# Changing a nanobody against a GIY-YIG domain protein, one residue at a time

The target, from an Actinomycetes GIY-YIG domain-containing protein: MTNEIYALPPRATRLIRAEYDKFMDTEDPNDPEWSIGQASAGVYAFYDFDSEPIYVGQTVSNIKDRVGRHLTGQRSDPVGKFVLDPFEVAEVEVWTLPEIATIEGKASLRTQAMKVYESTVYYRLKEKSRFNAVLNEAVPPLPPTVVTLPPSVRGKIVPDELWEDRKHPDVRIARRAAHVGRLAQLVSERQLRGGGLRRTLHLQTQRLEWLTNQRLVELNLVEAKVGEPTDVNDE

The starting nanobody: EVQLVESGGGLVQPGGSLTLSCAASGFTISTYTMAWYRQAPGKKRELVAYIDIDGHANYMKSVKGRFTISRDNAKNSVYLQMNSLRAEDTAVYYCAAADVYTFETYWGQGTLVTVSS

Structure prediction before any mutation:
Amino acid sequence: MTNEIYALPPRATRLIRAEYDKFMDTEDPNDPEWSIGQASAGVYAFYDFDSEPIYVGQTVSNIKDRVGRHLTGQRSDPVGKFVLDPFEVAEVEVWTLPEIATIEGKASLRTQAMKVYESTVYYRLKEKSRFNAVLNEAVPPLPPTVVTLPPSVRGKIVPDELWEDRKHPDVRIARRAAHVGRLAQLVSERQLRGGGLRRTLHLQTQRLEWLTNQRLVELNLVEAKVGEPTDVNDE
Amino acid sequence: EVQLVESGGGLVQPGGSLTLSCAASGFTISTYTMAWYRQAPGKKRELVAYIDIDGHANYMKSVKGRFTISRDNAKNSVYLQMNSLRAEDTAVYYCAAADVYTFETYWGQGTLVTVSS
């Protein structure tokens, strides 16, 4: 008998899949006859537990399937696993583009039409970022024209039952530090010549530094900056 | 040459039924998501239904329960069974195919469905 209790997904994975399915069943504001997850063309963005934008992607296939691959650790490209930690994705935002889905011919035609929308979302979120960056290893060129983005849907994909555990500052710091360490080791071991993973490593260390600083602030332990006088108490 | 040819359109009274067929040639539909779109006069083309390579069907809300999409890979064909037709279903219906690996798409020329008393 191969269908034992150990073959089932962990409880946390099942809860996240249910919340994800619920989010993806949301009515599409750009095509109300369908859900956002059923759309075959769109741009999506991921946010962490501080509402920091962390990734922008696009698809000309299926939104629910494409985003789902990111969240289950299945890579969409060779470096996707090292760019995005699925456990840091708290919210997803989706811009569906049904008019792009009807462009005839090769997928490259729809992908090219998609580029202006993807770039518009990317630079909008870069501007909103505390770090003036998202974790994408490739930086798209500035969009040649300004486009009006259609209405989007943004929502949580982590259920309330798991939210507090996943967002706990010390848990997030530990998880980010482990990710930075693994990425640094990969860069060192493989002597990578490309800049994409090195850029990602830099961006991840900036976010780790921010998290640790926020924890010091939260615990009222912030120290004076270098060169500033300090009041040292022996007690 | 790659072609999708729709047939089965016509004039039907409200509450009536039609079966649309789409025959593919020049490629095999087995690795393609197959879909029906429609376009009414003065409106943009809209997705009606699609069926994936595993046979899972999906429908727009207003046709769910009335329309059934099916595929027959052995006959290289896709069908749309339309029941309980309404005036608002009047449109040119297009068959479309999208390759699940390359996402290349093909479109038919369309077949007219008119629902009128």

The site spans target loops carrying E33, W34, V60 and N62, and helices carrying Q38, D65, T102 and R110. At the start, the nanobody's CDR2 loop and nearby framework gather around W34, while CDR3 reaches V60 and R110. Residues are numbered sequentially along each chain, not by an antibody scheme.

All structures and binding effects here are computed estimates, not measurements. Each change is made to the working design, the best one so far.

## Y59I

Q: Would Y59I be predicted to bind more weakly than the starting design, or more strongly?

A: Much more weakly, most likely. Binder Y59, in CDR2, only grazes target E33 and W34, yet with isoleucine no reliable complex emerges. Such light contacts don't explain the loss.

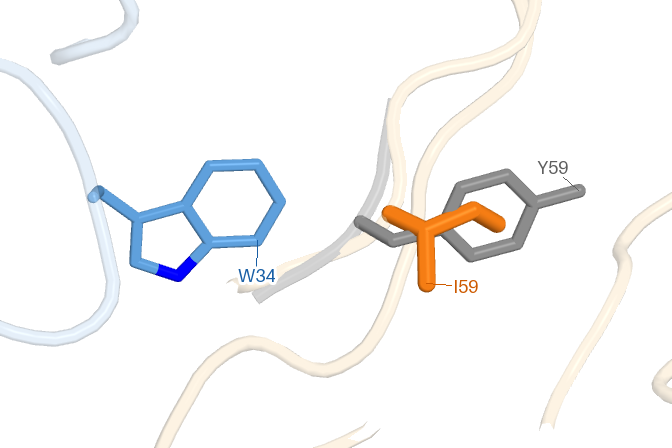
Y59I laid onto the earlier pose, with the old side chain gray, the new one orange and target W34 blue. Throughout, dashed lines are the polar contacts of just the one model drawn; only those that persist from model to model count as bonds in the text.

## N58L

Q: Suppose N58L were present. Would predicted binding be poorer?

A: Yes, far poorer. Binder N58, in CDR2, rests against target W34 and hydrogen-bonds to Q38. Leucine is similar in size but cannot make that bond, which may be why the variant has no convincing placement.

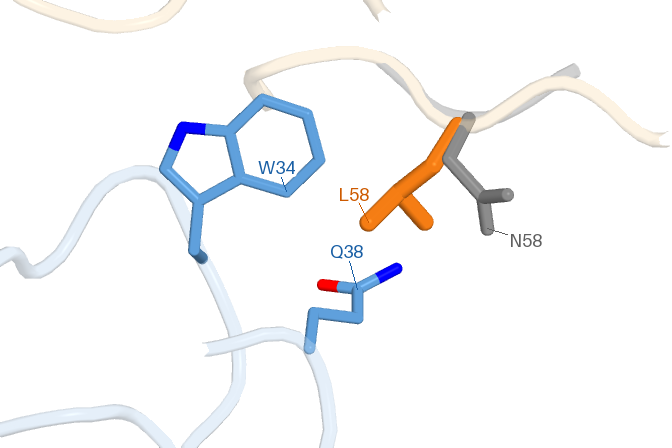
N58L laid onto the earlier pose, beside target W34 and Q38.

## Y50L

Q: True or false: Y50L changes predicted binding very little.

A: False; it deteriorates. Binder Y50, also in CDR2, lies against target W34, and with leucine the binding mode becomes uncertain. A flat ring probably fits that tryptophan better than a shorter, branched chain.

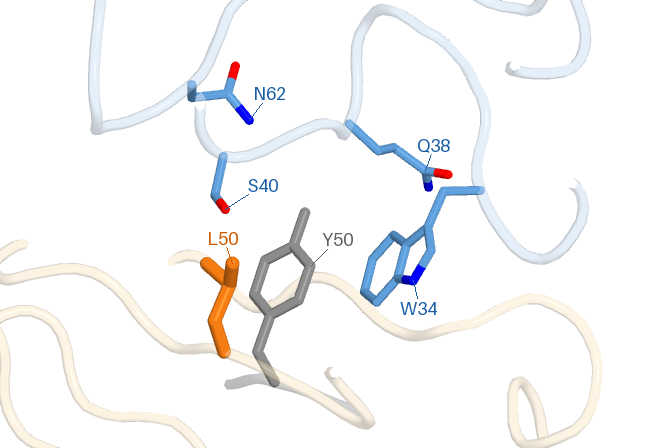
Y50L with target W34, Q38, S40 and N62.

## Y50W

Q: Would Y50W weaken or strengthen modelled binding?

A: Weaken it, most likely. Tryptophan keeps an aromatic ring to offer target W34, but the model cannot place this variant with confidence. Aromatic character alone seems insufficient, and the larger ring may not fit.

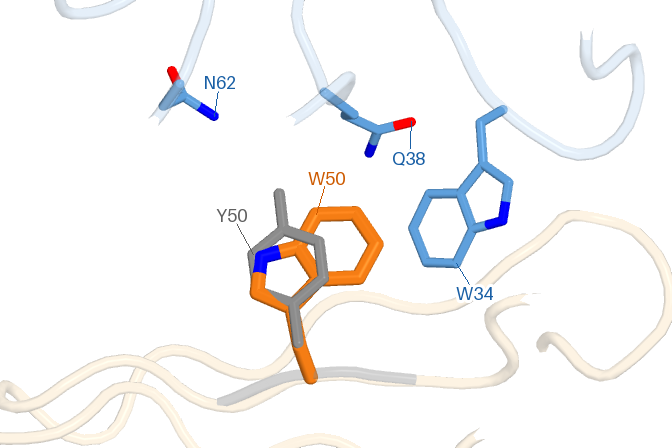
Y50W laid onto the earlier pose, near target W34, Q38 and N62.

## T105R

Q: Suppose the binder carried T105R. Would we expect it to bind less well?

A: No, about as well as before, so the starting design stays. Binder T105, in CDR3, hydrogen-bonds to target G105 and R110. Arginine keeps the backbone bond to G105 and adds a bond to the backbone of target A101. It still leans on R110, but trades that hydrogen bond for two positive charges close together. Gain and cost may cancel.

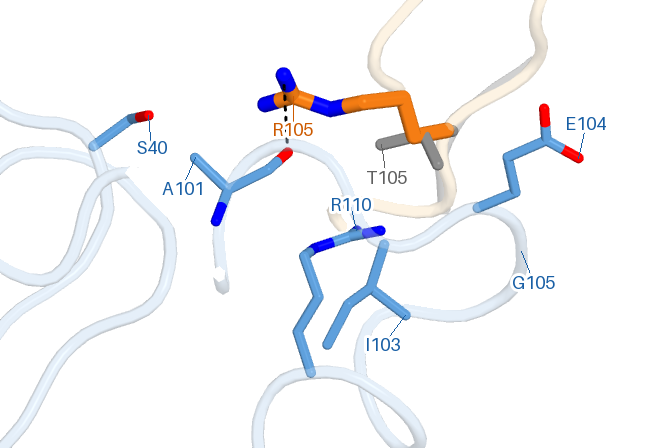
T105R with target A101, G105, R110 and their neighbours.

## N58K

Q: True or false: N58K makes little difference to computed binding.

A: False; it gets worse. Asparagine contacts target W34 and Q38, whereas lysine yields no dependable pose. A long, charged chain is apparently a poor substitute for the short amide.

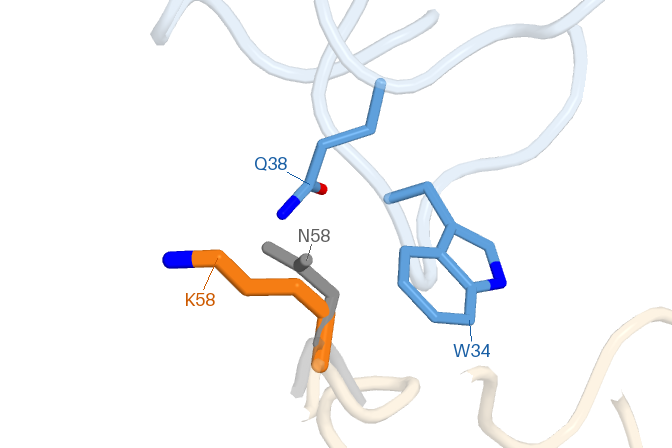
N58K beside target W34 and Q38.

## F103D

Q: Would F103D be expected to bind more weakly or more strongly?

A: Probably neither, and it is not kept. Binder F103, in CDR3, touches target V60 and S61, and its backbone hydrogen-bonds to R110. Aspartate loses S61 but retains the other two contacts, suggesting the ring adds little in this design.

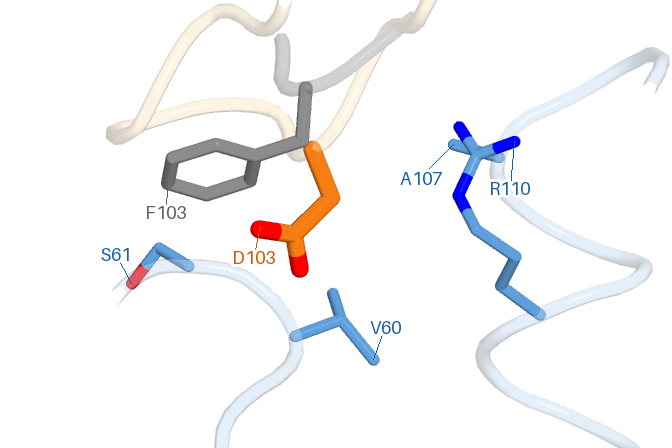
F103D with target V60, S61, A107 and R110.

## T105A

Q: Suppose T105A were present. Would the model see a poorer binder?

A: No, a better one, and T105A enters the working design. Alanine gives up threonine's hydrogen bonds to target G105 and R110, and only brushes R110.

Elsewhere, binder Y50 gains hydrogen bonds to target N62 and the backbone of Q38. Binder D52 comes close to target D65, and binder F103 leaves target S61. The smaller side chain may let the nanobody settle differently, to CDR2's benefit.

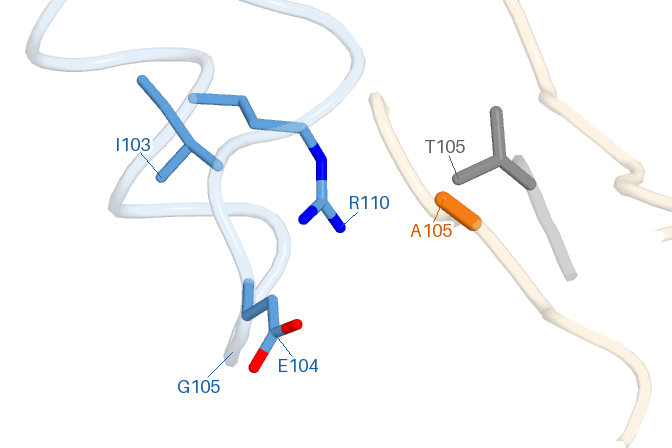
T105A with target I103, E104, G105 and R110.

## D52N

Q: True or false: D52N leaves predicted binding close to that of the working design.

A: False; it deteriorates sharply. Binder D52, in CDR2, sits near target D65, and both are negative. Neutral asparagine should ease the repulsion, yet no trustworthy complex results. The contacts don't account for this.

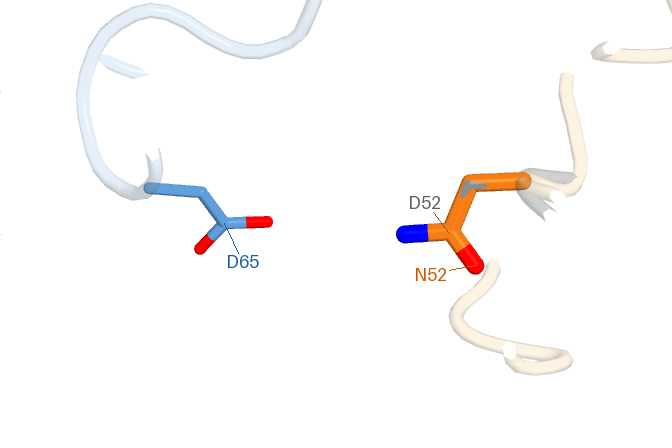
D52N laid onto the earlier pose, next to target D65.

## F103S

Q: Would F103S make predicted binding weaker or stronger?

A: Much weaker, most likely. In the current working design, binder F103 nestles among target V60, A107, R110, T111 and M114. Small, polar serine presumably cannot cover that surface, and the variant finds no clear pose.

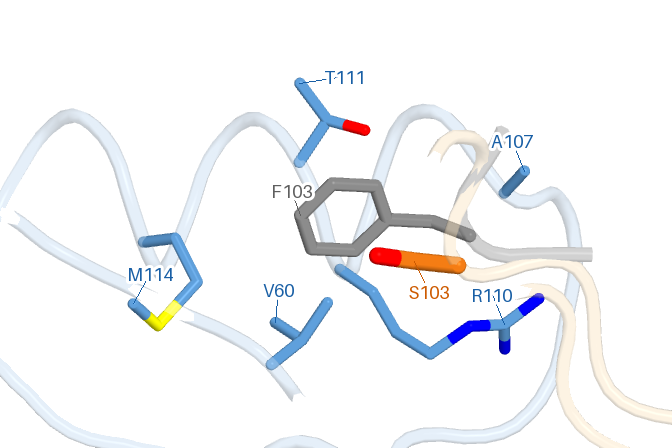
F103S laid onto the earlier pose, among target V60, A107, R110, T111 and M114.

## A98S

Q: Suppose A98S were added. Would computed binding suffer?

A: No, it improves, and A98S joins T105A. Neither alanine nor serine at this CDR3 position keeps contact with the target, but binder E104 now rests against target A107. The added hydroxyl may adjust the loop's shape, though the contacts don't show how.

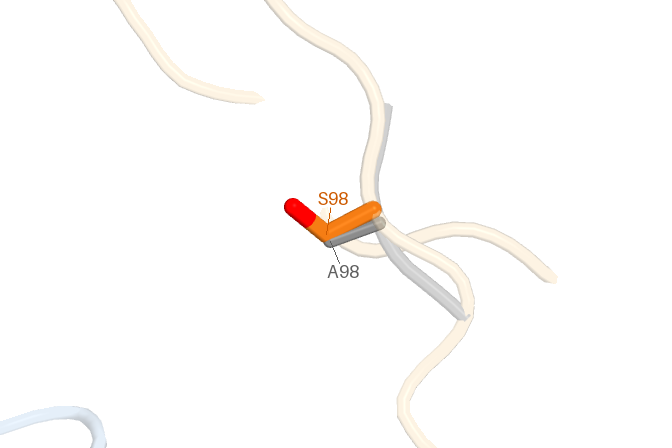
A98S, with no target residue close enough to draw.

## F103H

Q: True or false: F103H hardly alters modelled binding.

A: False; it declines. Histidine keeps the contact with target V60 and the backbone bond to R110, and picks up S61, but loses the packing against A107, R110, T111 and M114. Binder L47 and N58 regain contacts with target W34, while binder Y50 loses both hydrogen bonds. The smaller, more polar ring seems to hold the target helix less well, shifting the wider interface.

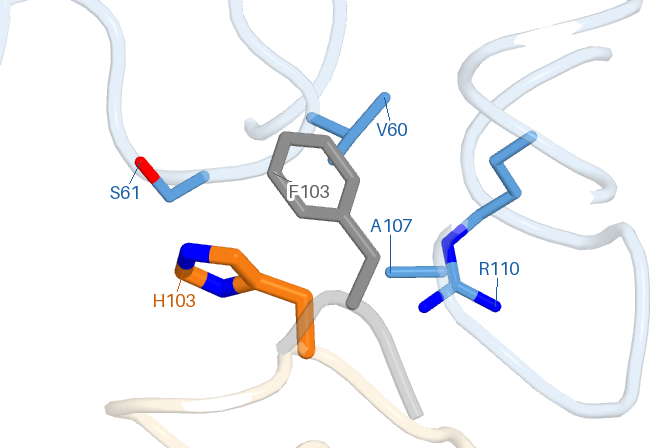
F103H with target V60, S61, A107 and R110, the old binder laid onto the new pose.

## Y59L

Q: Would Y59L be predicted to bind more weakly than the working design, or more strongly?

A: Far more weakly, most likely. Tyrosine skims target E33, W34 and Q38, and leucine skims only W34. That difference is too small to explain the result. Since isoleucine also fares badly, the tyrosine may support the nanobody's own structure.

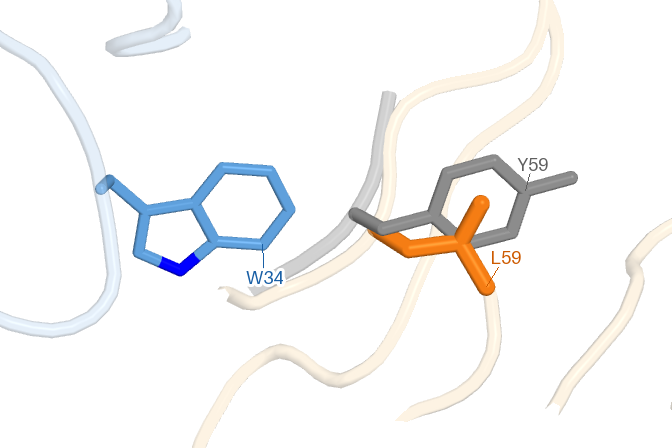
Y59L beside target W34.

## H56K

Q: Suppose H56K were present. Would we expect a poorer binder?

A: No, a better one, so H56K is carried forward. Binder H56, in CDR2, has no lasting contact with the target, whereas lysine forms a salt bridge with target D65. Its longer reach and positive charge plausibly explain the gain.

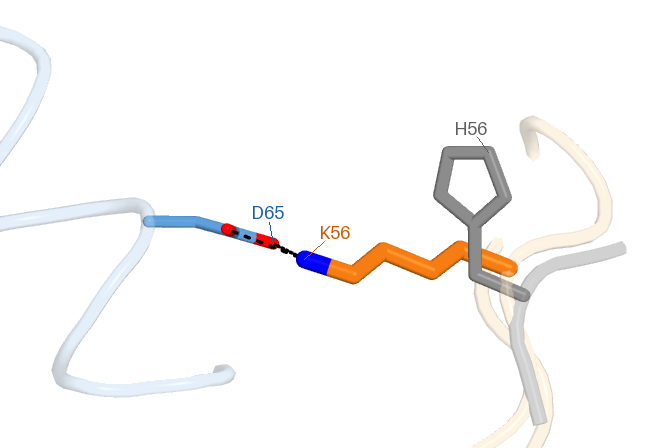
H56K with target D65.

## Y50W alongside T105A, A98S and H56K

Q: True or false: in this working design, Y50W changes predicted binding very little.

A: False; it drops steeply. Binder Y50 now hydrogen-bonds to target N62 and the Q38 backbone, besides lying against W34. Tryptophan lacks the hydroxyl and again gives no reliable pose. Having those bonds to lose may be why it costs more this time.

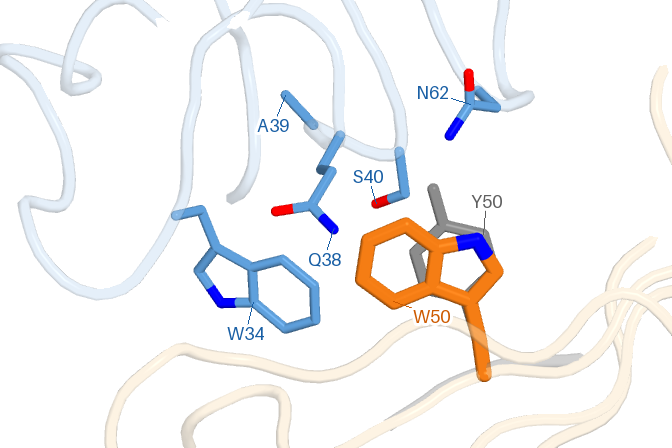
Y50W laid onto the earlier pose, with target W34, Q38, A39, S40 and N62.

## N58V

Q: Would N58V weaken or strengthen computed binding?

A: Weaken it greatly, most likely. Valine presses against target W34 and Q38 but cannot make asparagine's hydrogen bond to Q38. A salt bridge gained between binder R45 and target E104 does not compensate. Together with leucine and lysine, this points to a need for a short, well-placed polar group.

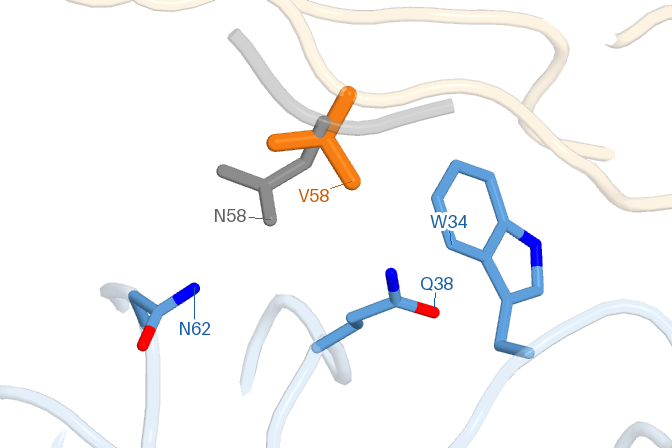
N58V with target W34, Q38 and N62.

## The resulting design

The best design carries H56K, A98S and T105A. It has a confidently modelled interface and is predicted to bind far better than the start.

Its sequence: EVQLVESGGGLVQPGGSLTLSCAASGFTISTYTMAWYRQAPGKKRELVAYIDIDGKANYMKSVKGRFTISRDNAKNSVYLQMNSLRAEDTAVYYCAASDVYTFEAYWGQGTLVTVSS

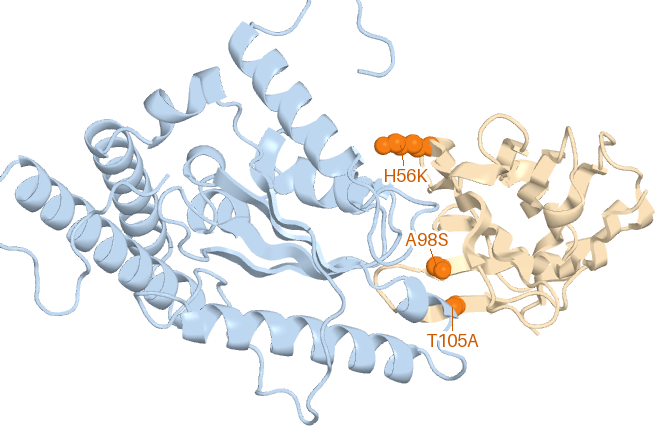
The whole final complex, target pale blue and binder pale orange, with the H56K, A98S and T105A side chains as orange spheres.

## What this target wants from a binder

The predictions favor a CDR2 with precisely placed polar groups. Tyrosine at binder position 50 offers a ring to target W34 and hydrogen bonds to Q38 and N62. Asparagine at 58 bonds to target Q38, and lysine at 56 pairs with target D65.

In CDR3, they favor small residues, serine at 98 and alanine at 105, both apparently acting indirectly. At 103 they favor phenylalanine, whose hydrophobic ring covers target V60 and the helix from A107 to M114. Aspartate is tolerated there in the starting design, where the ring touches less, so a position's needs may depend on the rest of the binder.

The framework contributes too, though no change tests it. Binder L47 and M60 flank target W34, binder K61 and S62 bond to target E33, K61 also pairs with target E27, and binder Y37 meets target T102.

On the binder, the predictions argue against leucine or tryptophan at 50, and against leucine, valine or lysine at 58. They also disfavor serine or histidine at 103 once T105A is present. Finally, they favor leaving Y59 and D52 alone: a residue that scarcely meets the target, or sits near a like charge, can still be costly to replace.